The target is the HTH-type transcriptional regulator GltC from Lachnospiraceae.

Target sequence: MTLNQLSYFYQAAVLEHFNQAAEKMNITEPSLSRSIAALEDELGVTLFEKRGRNVILTKAGEIFLEHVSTILDDVKRAENKMHQIATDGGHIDIAYVSPLAKVFIPTIVRSFLTEKENKNITFNFFQDITSVNIEGLKKGRYDIIFGSYSPDENGIDFVPIIRQEIVAILPPGHPLTLKDTMEATDFADYPVLGYARHSGLGKYTRSFFKKHDVSPNFICESPDENGIASLVAQGFGIALVADVDAIHRDDICIRHLVSHESFSHTVYMGYMTGKYQLPAIKRFIEFVRESCS

Starting minibinder sequence: SPPEIQLRFYKLLKDVNPDKFEGDKLTEVAKYILNQFKILTGEDVDLDKDFDVENMTAEEFLEKFKDILKEHYGLTEEEFN

Modelled complex:
């Protein structure tokens, strides 16, 4: 089967008329019809039913259209990436964990684009948890990811970019604010707000509690520090979170863990090991390394 | 559980340095604790009449709070030690 056959099939499916599809594709109707018939013979199924001068998809044709749409979209994306290489710009698809969305990602991208060489580069921005972003990276949907380290990903280079101290946040009147520092056991006694359990920070903070034999009463989960901090400010409970801008608020109190329990979460940039990186992507990787060293 | 949470508040405050638990800090903490008591018990106790948190000492607050916990939960004196 050929890409021309798939394109002719797609146009005929959308327009529901062979003459109109042939006209749009700049071929004769007999040529389009023979191309579709050859495709049907190769597949061993009929893809269209005739209805007077019109055509409609068979059930097999509907199933095939879903796959053909994906294939043609992938071809179009590949062609668009080659065209972007041939121009003065470039395009970078990045995916990151939500705690980076407010400050880190906008700041690093803005700084990168301020340089004259990079000013015409475009970005797509995607947000999800580290495990989903890793799958997108491996499937070629993303060029670069930002998030937690993943130890069993031999095909991904992880570069440390940010170290985030893990701290406690409390309502201002909470009795624990009378202590100078917090311990893991303090979280056993009160309602706790947590990160989503499958997120990088969710796994990391829960691993801390497990290490210290603490089973907090998690009363809800939030994808990021903004949601957690807002619930803490309203007195719903206490939380263990990354020390990021979102928690620096007048309506909550921050407390460090005792020195022997103190720990940090490292945020990484990830990209495929040994993959050829397009010039814009390579420059962005190098820029991030230098800016975060 | 509600009685356990309220007892932990009492015991933490009992052991705190009095200098850290006075003035505006006393008022802030006392209001938080009394609001948590209302939420956890569902009682609409007139706490403004029972607690003048802006004019109380820490010891006066703890003694009144202990009395409320005894009355509501039926706690013994030993449970506060």
């Amino acid at each position: 089967m050929t890409l021309n056959q798939l394109s002719y099939f797609y146009q005929a499916a959308v327009l529901e008329h062979f003459n109109q599809a042939a006209e749009k594709m700049n071929i004769t109707e007999p040529s389009l019809s023979r191309s579709i018939a050859a495709l049907e013979d190769e597949l061993g199924v009929t893809l269209f039913e005739k209805r007077g001068r019109n055509v409609i998809l068979t059930k097999a044709g509907e199933i095939f259209l879903e796959h053909v749409s994906t294939i043609l979209d992938d071809v179009k994306r590949a062609e668009n990436k080659m065209h972007q290489i041939a121009t003065d710009g470039g395009h970078i698809d990045i995916a990151y964990v939500s705690p980076l969305a407010k400050v880190f990602i906008p700041t690093i991208v803005r700084s990168f684009l301020t340089e004259k060489e990079n000013k015409n580069i475009t970005f797509n921005f995607f947000q999800d948890i580290t495990s989903v972003n890793i799958e997108g990276l491996k499937k070629g949907r993303y060029d670069i990811i930002f998030g937690s380290y993943s130890p069993d990903e031999n095909g991904i280079d992880f570069v440390p970019i940010i170290r985030q101290e893990i701290v406690a946040i409390l309502p201002p009147g909470h009795p624990l604010t009378l202590k100078d520092t917090m311990e893991a056991t303090d979280f056993a006694d009160y309602p706790v707000l947590g990160y989503a359990r499958h997120s990088g920070l969710g796994k990391y903070t829960r691993s801390f509690f497990k290490k210290h034999d603490v089973s907090p009463n998690f009363i809800c989960e939030s994808p990021d520090e903004n949601g957690i901090a807002s619930l803490v400010a309203q007195g719903f409970g206490i939380a263990l979170v990354a020390d990021v801008d979102a928690i620096h608020r007048d309506d909550i109190c921050i407390r460090h863990l005792v020195s022997h329990e103190s720990f940090s979460h490292t945020v990484y940039m990830g990209y495929m090991t040994g993959k050829y990186q397009l010039p814009a992507i390579k420059r962005f990787i190098e820029f991030v390394r230098e800016s975060c060293s | 559980s509600p009685p356990e949470i309220q007892l932990r508040f009492y015991k933490l405050l009992k052991d705190v340095n009095p200098d850290k638990f006075e003035g505006d800090k006393l008022t802030e903490v006392a209001k938080y604790i009394l609001n948590q008591f209302k939420i956890l018990t569902g009682e609409d106790v007139d706490l403004d009449k029972d607690f003048d948190v802006e004019n109380m000492t820490a010891e006066e607050f703890l003694e009144k709070f202990k009395d409320i916990l005894k009355e509501h939960y039926g706690l013994t004196e030993e449970e506060f030690n």

Every structure described here, and every gain, loss or tie, is a computed estimate rather than a measurement.

## Design 1: position 29

Changing the binder's valine 29 to proline is predicted to destabilize the complex severely. In the starting design, which serves as the first reference, Val29 lies in helix 2 against the target's Gly173, Pro175 and Leu178. The variant cannot be placed reliably on the target. Proline lacks a backbone NH and probably distorts the helix.

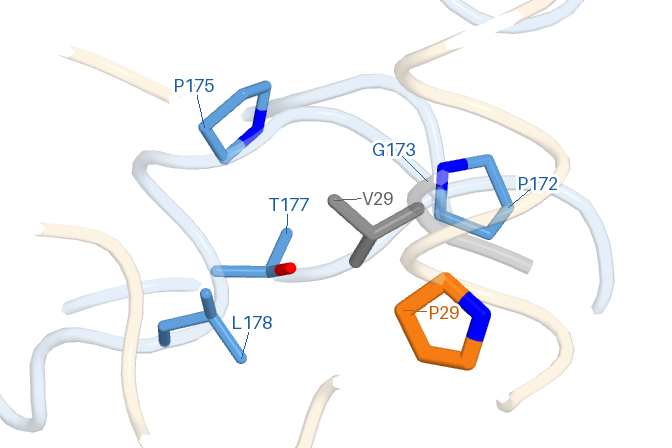
Valine 29 to proline, overlaid on the reference pose near target Gly173, Pro175 and Leu178, with the old side chain gray, the new one orange and target residues blue. The close-ups each come from a single predicted structure, whose polar contacts are dashed; the description keeps to bonds found in a majority of the models.

## Design 2: position 25

With lysine 25 changed to glutamate, the binder ranks worse. Lys25, in helix 2, hydrogen bonds to the target's Thr177 and Pro172 backbone and rests against Leu178. The variant's binding mode is uncertain, but a shorter, negative side chain that cannot donate hydrogen bonds is a plausible cause.

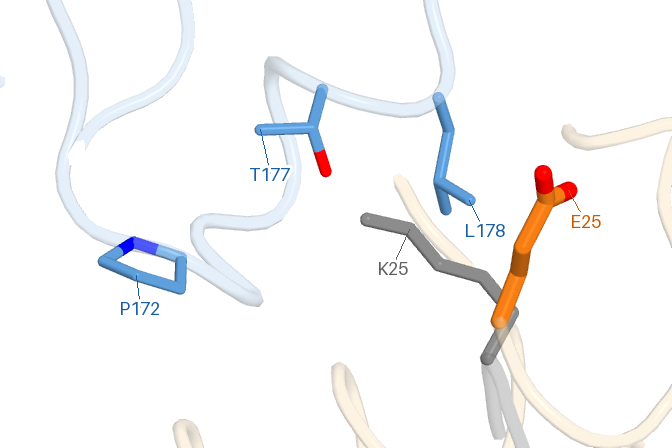
Lysine 25 to glutamate, with target Pro172, Thr177 and Leu178.

## Design 3: position 2

Replacing proline 2 with isoleucine leaves the prediction about level. Neither residue keeps hold of the target from this early position in helix 1. A hydrogen bond appears between binder Gln36 and the target's Gly235 backbone, without evident benefit, and the reference stays.

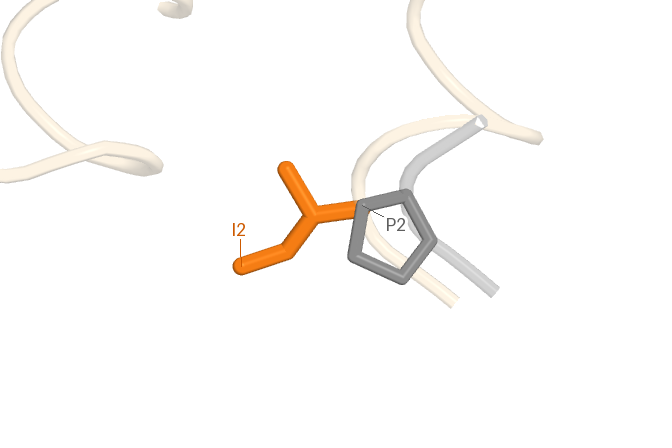
Proline 2 to isoleucine, with no target residue near enough to draw.

## Design 4: position 32

Tyrosine 32 to phenylalanine comes out ahead in the prediction. Either ring, projecting from helix 2, covers the target's Pro171, Gly173, His174 and Pro175. Only the hydroxyl is removed, which suggests that this patch prefers a nonpolar ring to a polar group with no partner.

Elsewhere, binder Ile5 reaches target Pro191 and binder Gln36 bonds to the Gly235 backbone, while binder Phe21 leaves target Leu178. This design becomes the reference.

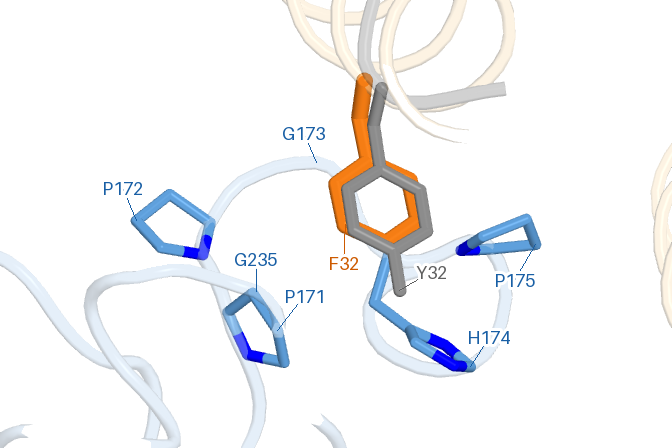
Tyrosine 32 to phenylalanine beside target Pro171 through Pro175 and Gly235.

## Design 5: position 5

Isoleucine 5 to leucine ranks about the same as the reference. This helix 1 side chain trades the target's Pro191 for Tyr190, and binder Phe21 and Lys25 pick up contact with target Leu178 and Thr177, respectively. The two similarly sized hydrophobic residues seem interchangeable here, and Ile5 is retained.

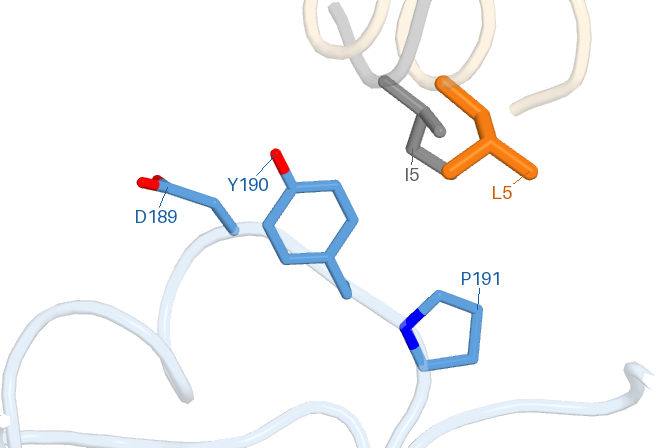
Isoleucine 5 to leucine near target Asp189, Tyr190 and Pro191.

## Design 6: position 8

The binder with arginine 8 changed to alanine is expected to be a stronger one. Arg8, in helix 1, lies against the target's Asp189 and Tyr190 and forms a salt bridge with Asp189. Alanine gives up the bridge but touches both residues, and its backbone hydrogen bonds to Tyr190.

Binder Phe9 adds target His174 and binder Phe21 regains Leu178, although binder Glu28 loses Pro172. A small side chain may let the helix settle more snugly, outweighing the charge pair. Ala8 joins Phe32 in the new reference.

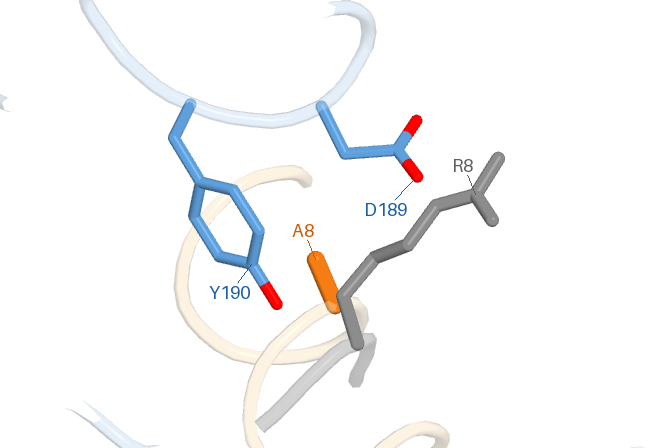
Arginine 8 to alanine, with target Asp189 and Tyr190.

## Design 7: positions 9 and 12

Together, phenylalanine 9 to leucine and leucine 12 to phenylalanine rank far worse. Both are in helix 1, where Phe9 meets the target's His174, Pro175 and Tyr190, and Leu12 meets Pro175 and Leu176. No dependable binding arrangement emerges for the variant. Moving the ring along the helix may spoil the fit around Pro175, but this design cannot separate the two replacements.

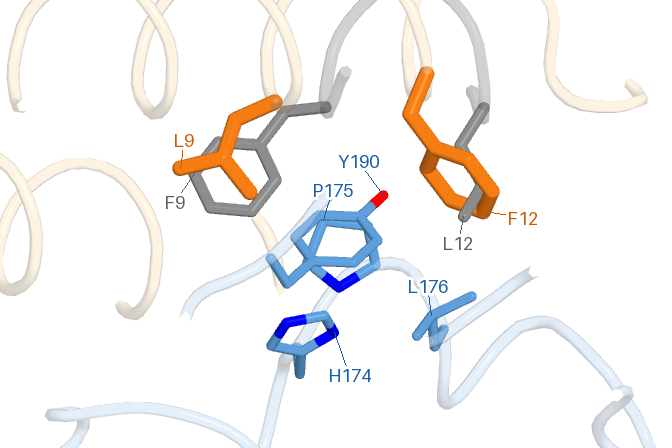
Phenylalanine 9 to leucine and leucine 12 to phenylalanine near target His174, Pro175, Leu176 and Tyr190.

## Design 8: position 28

Glutamate 28 to threonine has essentially no predicted effect. Glu28, in helix 2, leans on the target's Gly173, which the shorter threonine only grazes. Binder Lys25 also loses its hydrogen bond to target Thr177, so neither interaction appears essential. The reference is unchanged.

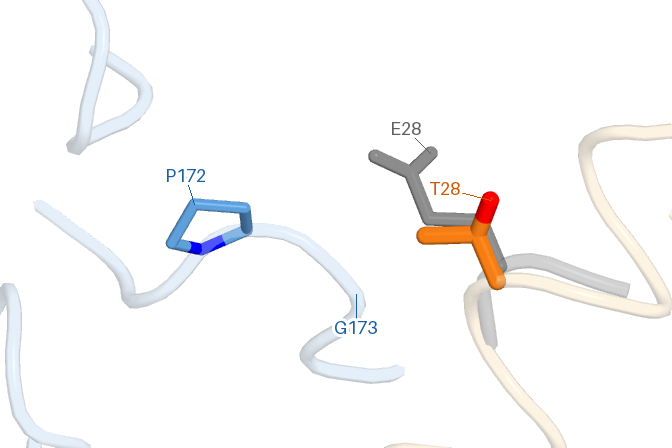
Glutamate 28 to threonine beside target Pro172 and Gly173.

## Design 9: position 32

Changing phenylalanine 32 back to tyrosine puts the binder behind in the prediction. The ring covers the same target residues, but binder Phe9 loses contact with target His174. The result agrees with design 4 and supports the inference that the hydroxyl is unwelcome, so Phe32 stays.

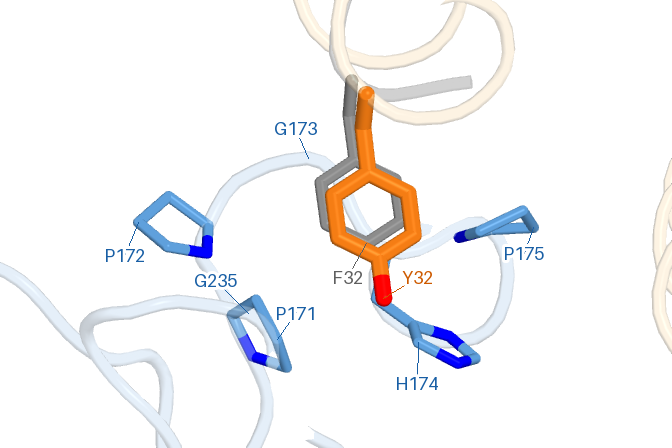
Phenylalanine 32 to tyrosine beside target Pro171 through Pro175 and Gly235.

## Design 10: position 16

Valine 16 to proline is expected to give a much weaker binder. From the loop after helix 1, Val16 presses against the target's Leu178, whereas proline makes no lasting contact. Its rigid backbone may reshape the loop as well as removing that hydrophobic pairing.

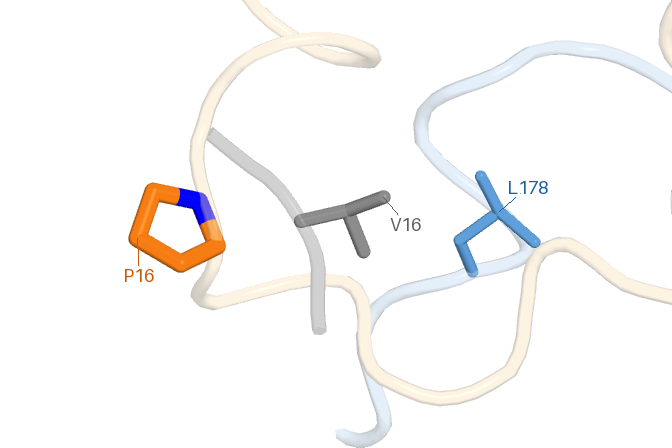
Valine 16 to proline near target Leu178.

## Design 11: position 33

When isoleucine 33 becomes phenylalanine, the design ranks far worse. Ile33, in helix 2, sits against the target's Pro175. Phenylalanine does not maintain this contact, and binder Val29 also comes away from target Pro175 and Leu178. The ring is probably too bulky and displaces the helix.

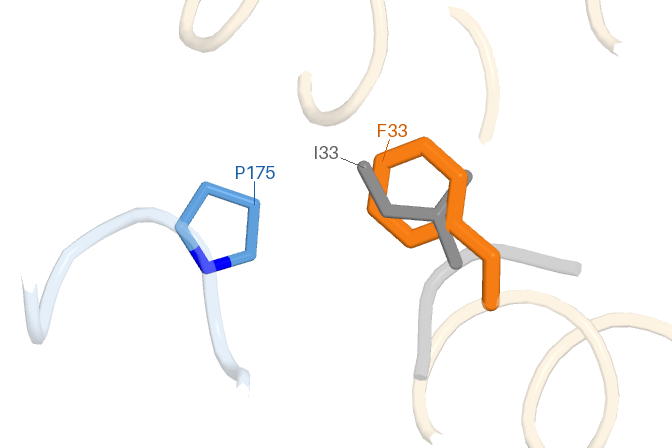
Isoleucine 33 to phenylalanine near target Pro175.

## Design 12: position 13

Leucine 13 to lysine is predicted to destabilize the complex greatly. Leu13, in helix 1, is another of the hydrophobic side chains around the target's Pro175. The variant has no trustworthy bound position, possibly because burying a charge among those side chains is costly.

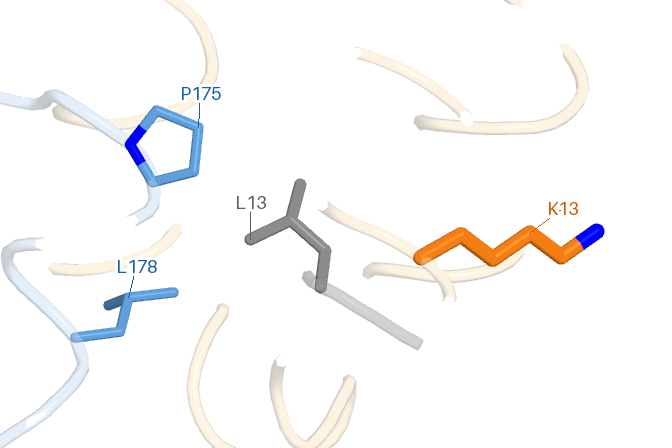
Leucine 13 to lysine, with target Pro175 and Leu178.

## Design 13: positions 25 and 28

The combination of lysine 25 to leucine and glutamate 28 to glutamine comes out far behind in the prediction. In the reference, Lys25 hydrogen bonds to the target's Thr177 and lies along Thr177 and Leu178, while Glu28 touches Gly173. Leucine removes a positive charge close to target Arg255, yet the variant's placement becomes uncertain. Designs 2 and 8 make the loss of lysine the likelier cause, though neither replacement is tested alone.

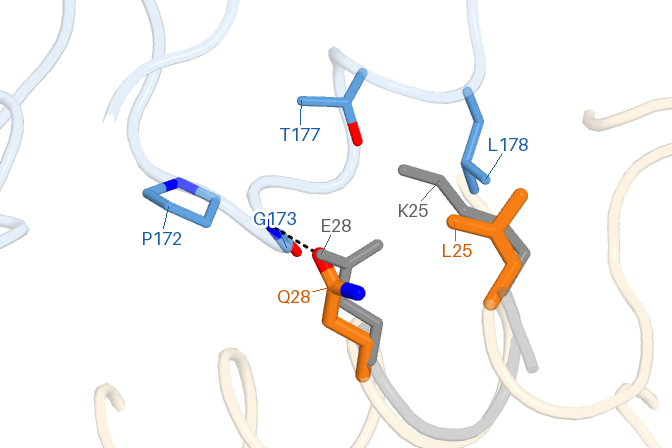
Lysine 25 to leucine and glutamate 28 to glutamine near target Pro172, Gly173, Thr177 and Leu178.

## Design 14: position 21

A much weaker binder is expected from phenylalanine 21 to arginine. Phe21 lies in the loop before helix 2, against the target's Leu178, and the variant finds no convincing way to dock. Phe21 loses that contact in design 4 without apparent harm, so the ring may also support the binder's own fold, a role poorly suited to charged arginine.

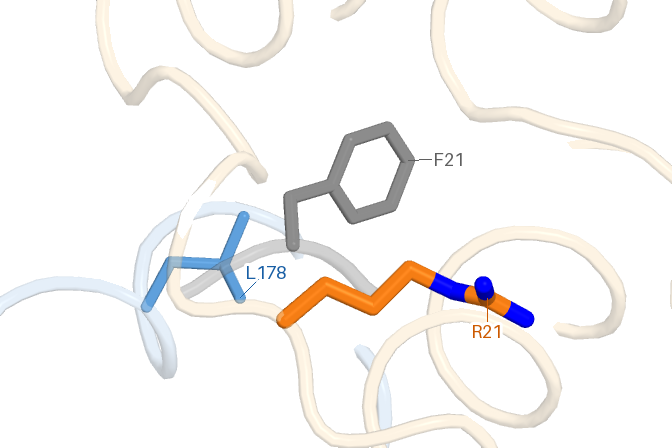
Phenylalanine 21 to arginine, overlaid on the reference pose near target Leu178.

## Design 15: positions 32 and 36

Phenylalanine 32 to tyrosine, paired with glutamine 36 to isoleucine, ranks worse. Tyr32 keeps the ring's contacts, but binder Phe9 again loses target His174. Further along helix 2, isoleucine cannot make glutamine's hydrogen bond to the target's Gly235 backbone and only brushes that residue.

New contacts from binder Lys25 and Glu28 to target Pro172 do not compensate. Since tyrosine alone is unfavorable in design 9, the effect of Ile36 remains unclear.

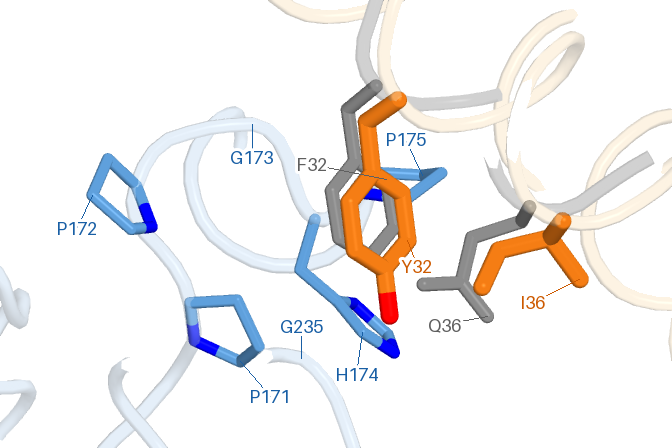
Phenylalanine 32 to tyrosine and glutamine 36 to isoleucine near target Pro171 through Pro175 and Gly235.

## Design 16: positions 12 and 28

Leucine 12 to phenylalanine with glutamate 28 to threonine is predicted to stabilize the complex. Phe12 keeps leucine's contacts with the target's Pro175 and Leu176 and extends to Lys179. Thr28 only skims target Gly173, while binder Ala8 loses target Asp189 and binder Lys25 loses its bond to Thr177.

Thr28 alone is neutral in design 8, so the gain probably comes from the broader surface of Phe12. That in turn casts suspicion on the loss of Phe9 in design 7. Both replacements enter the reference.

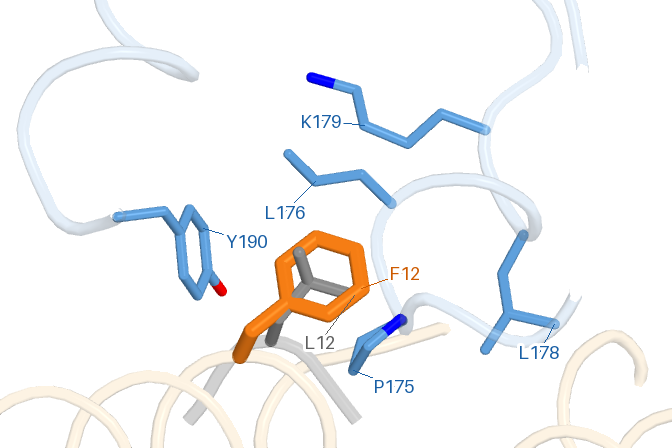
Leucine 12 to phenylalanine among target Pro175, Leu176, Leu178, Lys179 and Tyr190.

## Design 17: position 29

With valine 29 changed to tyrosine, the binder falls far behind in the prediction. Tyrosine retains the target's Gly173, Pro175 and Leu178, adds His174 and hydrogen bonds to Thr177. Binder Phe12 gains target Leu178 as binder Lys25 loses it. These contacts do not explain so large a drop, though the big ring may strain a space that suits valine.

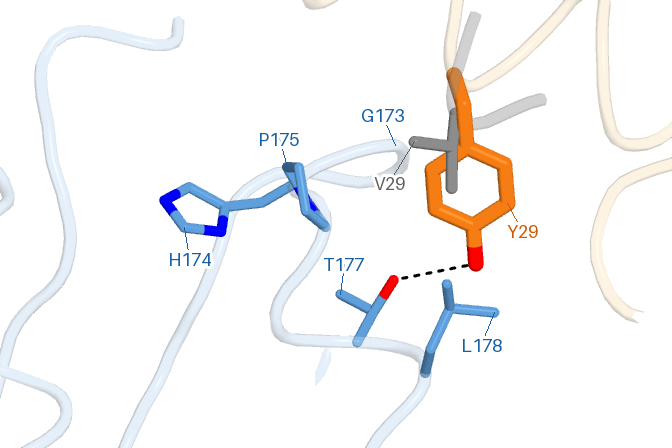
Valine 29 to tyrosine among target Gly173, His174, Pro175, Thr177 and Leu178.

## The resulting binder

Design 16 is the best overall, ranking far better than the start, and its interface is predicted with confidence. It carries arginine 8 to alanine, leucine 12 to phenylalanine, glutamate 28 to threonine and tyrosine 32 to phenylalanine.

Final sequence: SPPEIQLAFYKFLKDVNPDKFEGDKLTTVAKFILNQFKILTGEDVDLDKDFDVENMTAEEFLEKFKDILKEHYGLTEEEFN

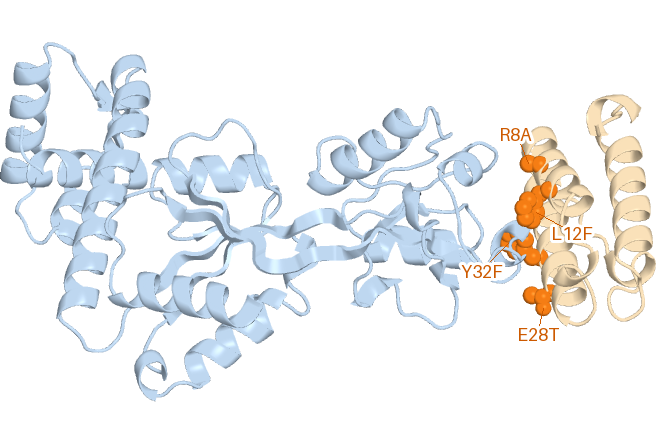
The final complex, with the target pale blue, the binder pale orange and side chains that differ from the start as orange spheres.

## What this target wants

The predictions favor a closely fitted hydrophobic surface around the target's Pro175 and Leu178. Binder Phe9, Phe12, Leu13, Val29, Phe32 and Ile33 surround Pro175, while binder Val16, Phe21, Lys25 and Val29 meet Leu178.

On the binder, aromatic rings are favored at 9, 12, 21 and 32, the last without a hydroxyl, and aliphatic side chains at 13, 16, 29 and 33. Alanine is preferred at 8 despite the lost salt bridge, and lysine is worth keeping at 25. Gln36 supplies a hydrogen bond to the target's Gly235 backbone, of uncertain value. Positions 2, 5 and 28 tolerate the single replacements tried.

The predictions argue against proline at 16 or 29, large rings at 29 or 33, positive charge at 13 or 21, and glutamate at 25.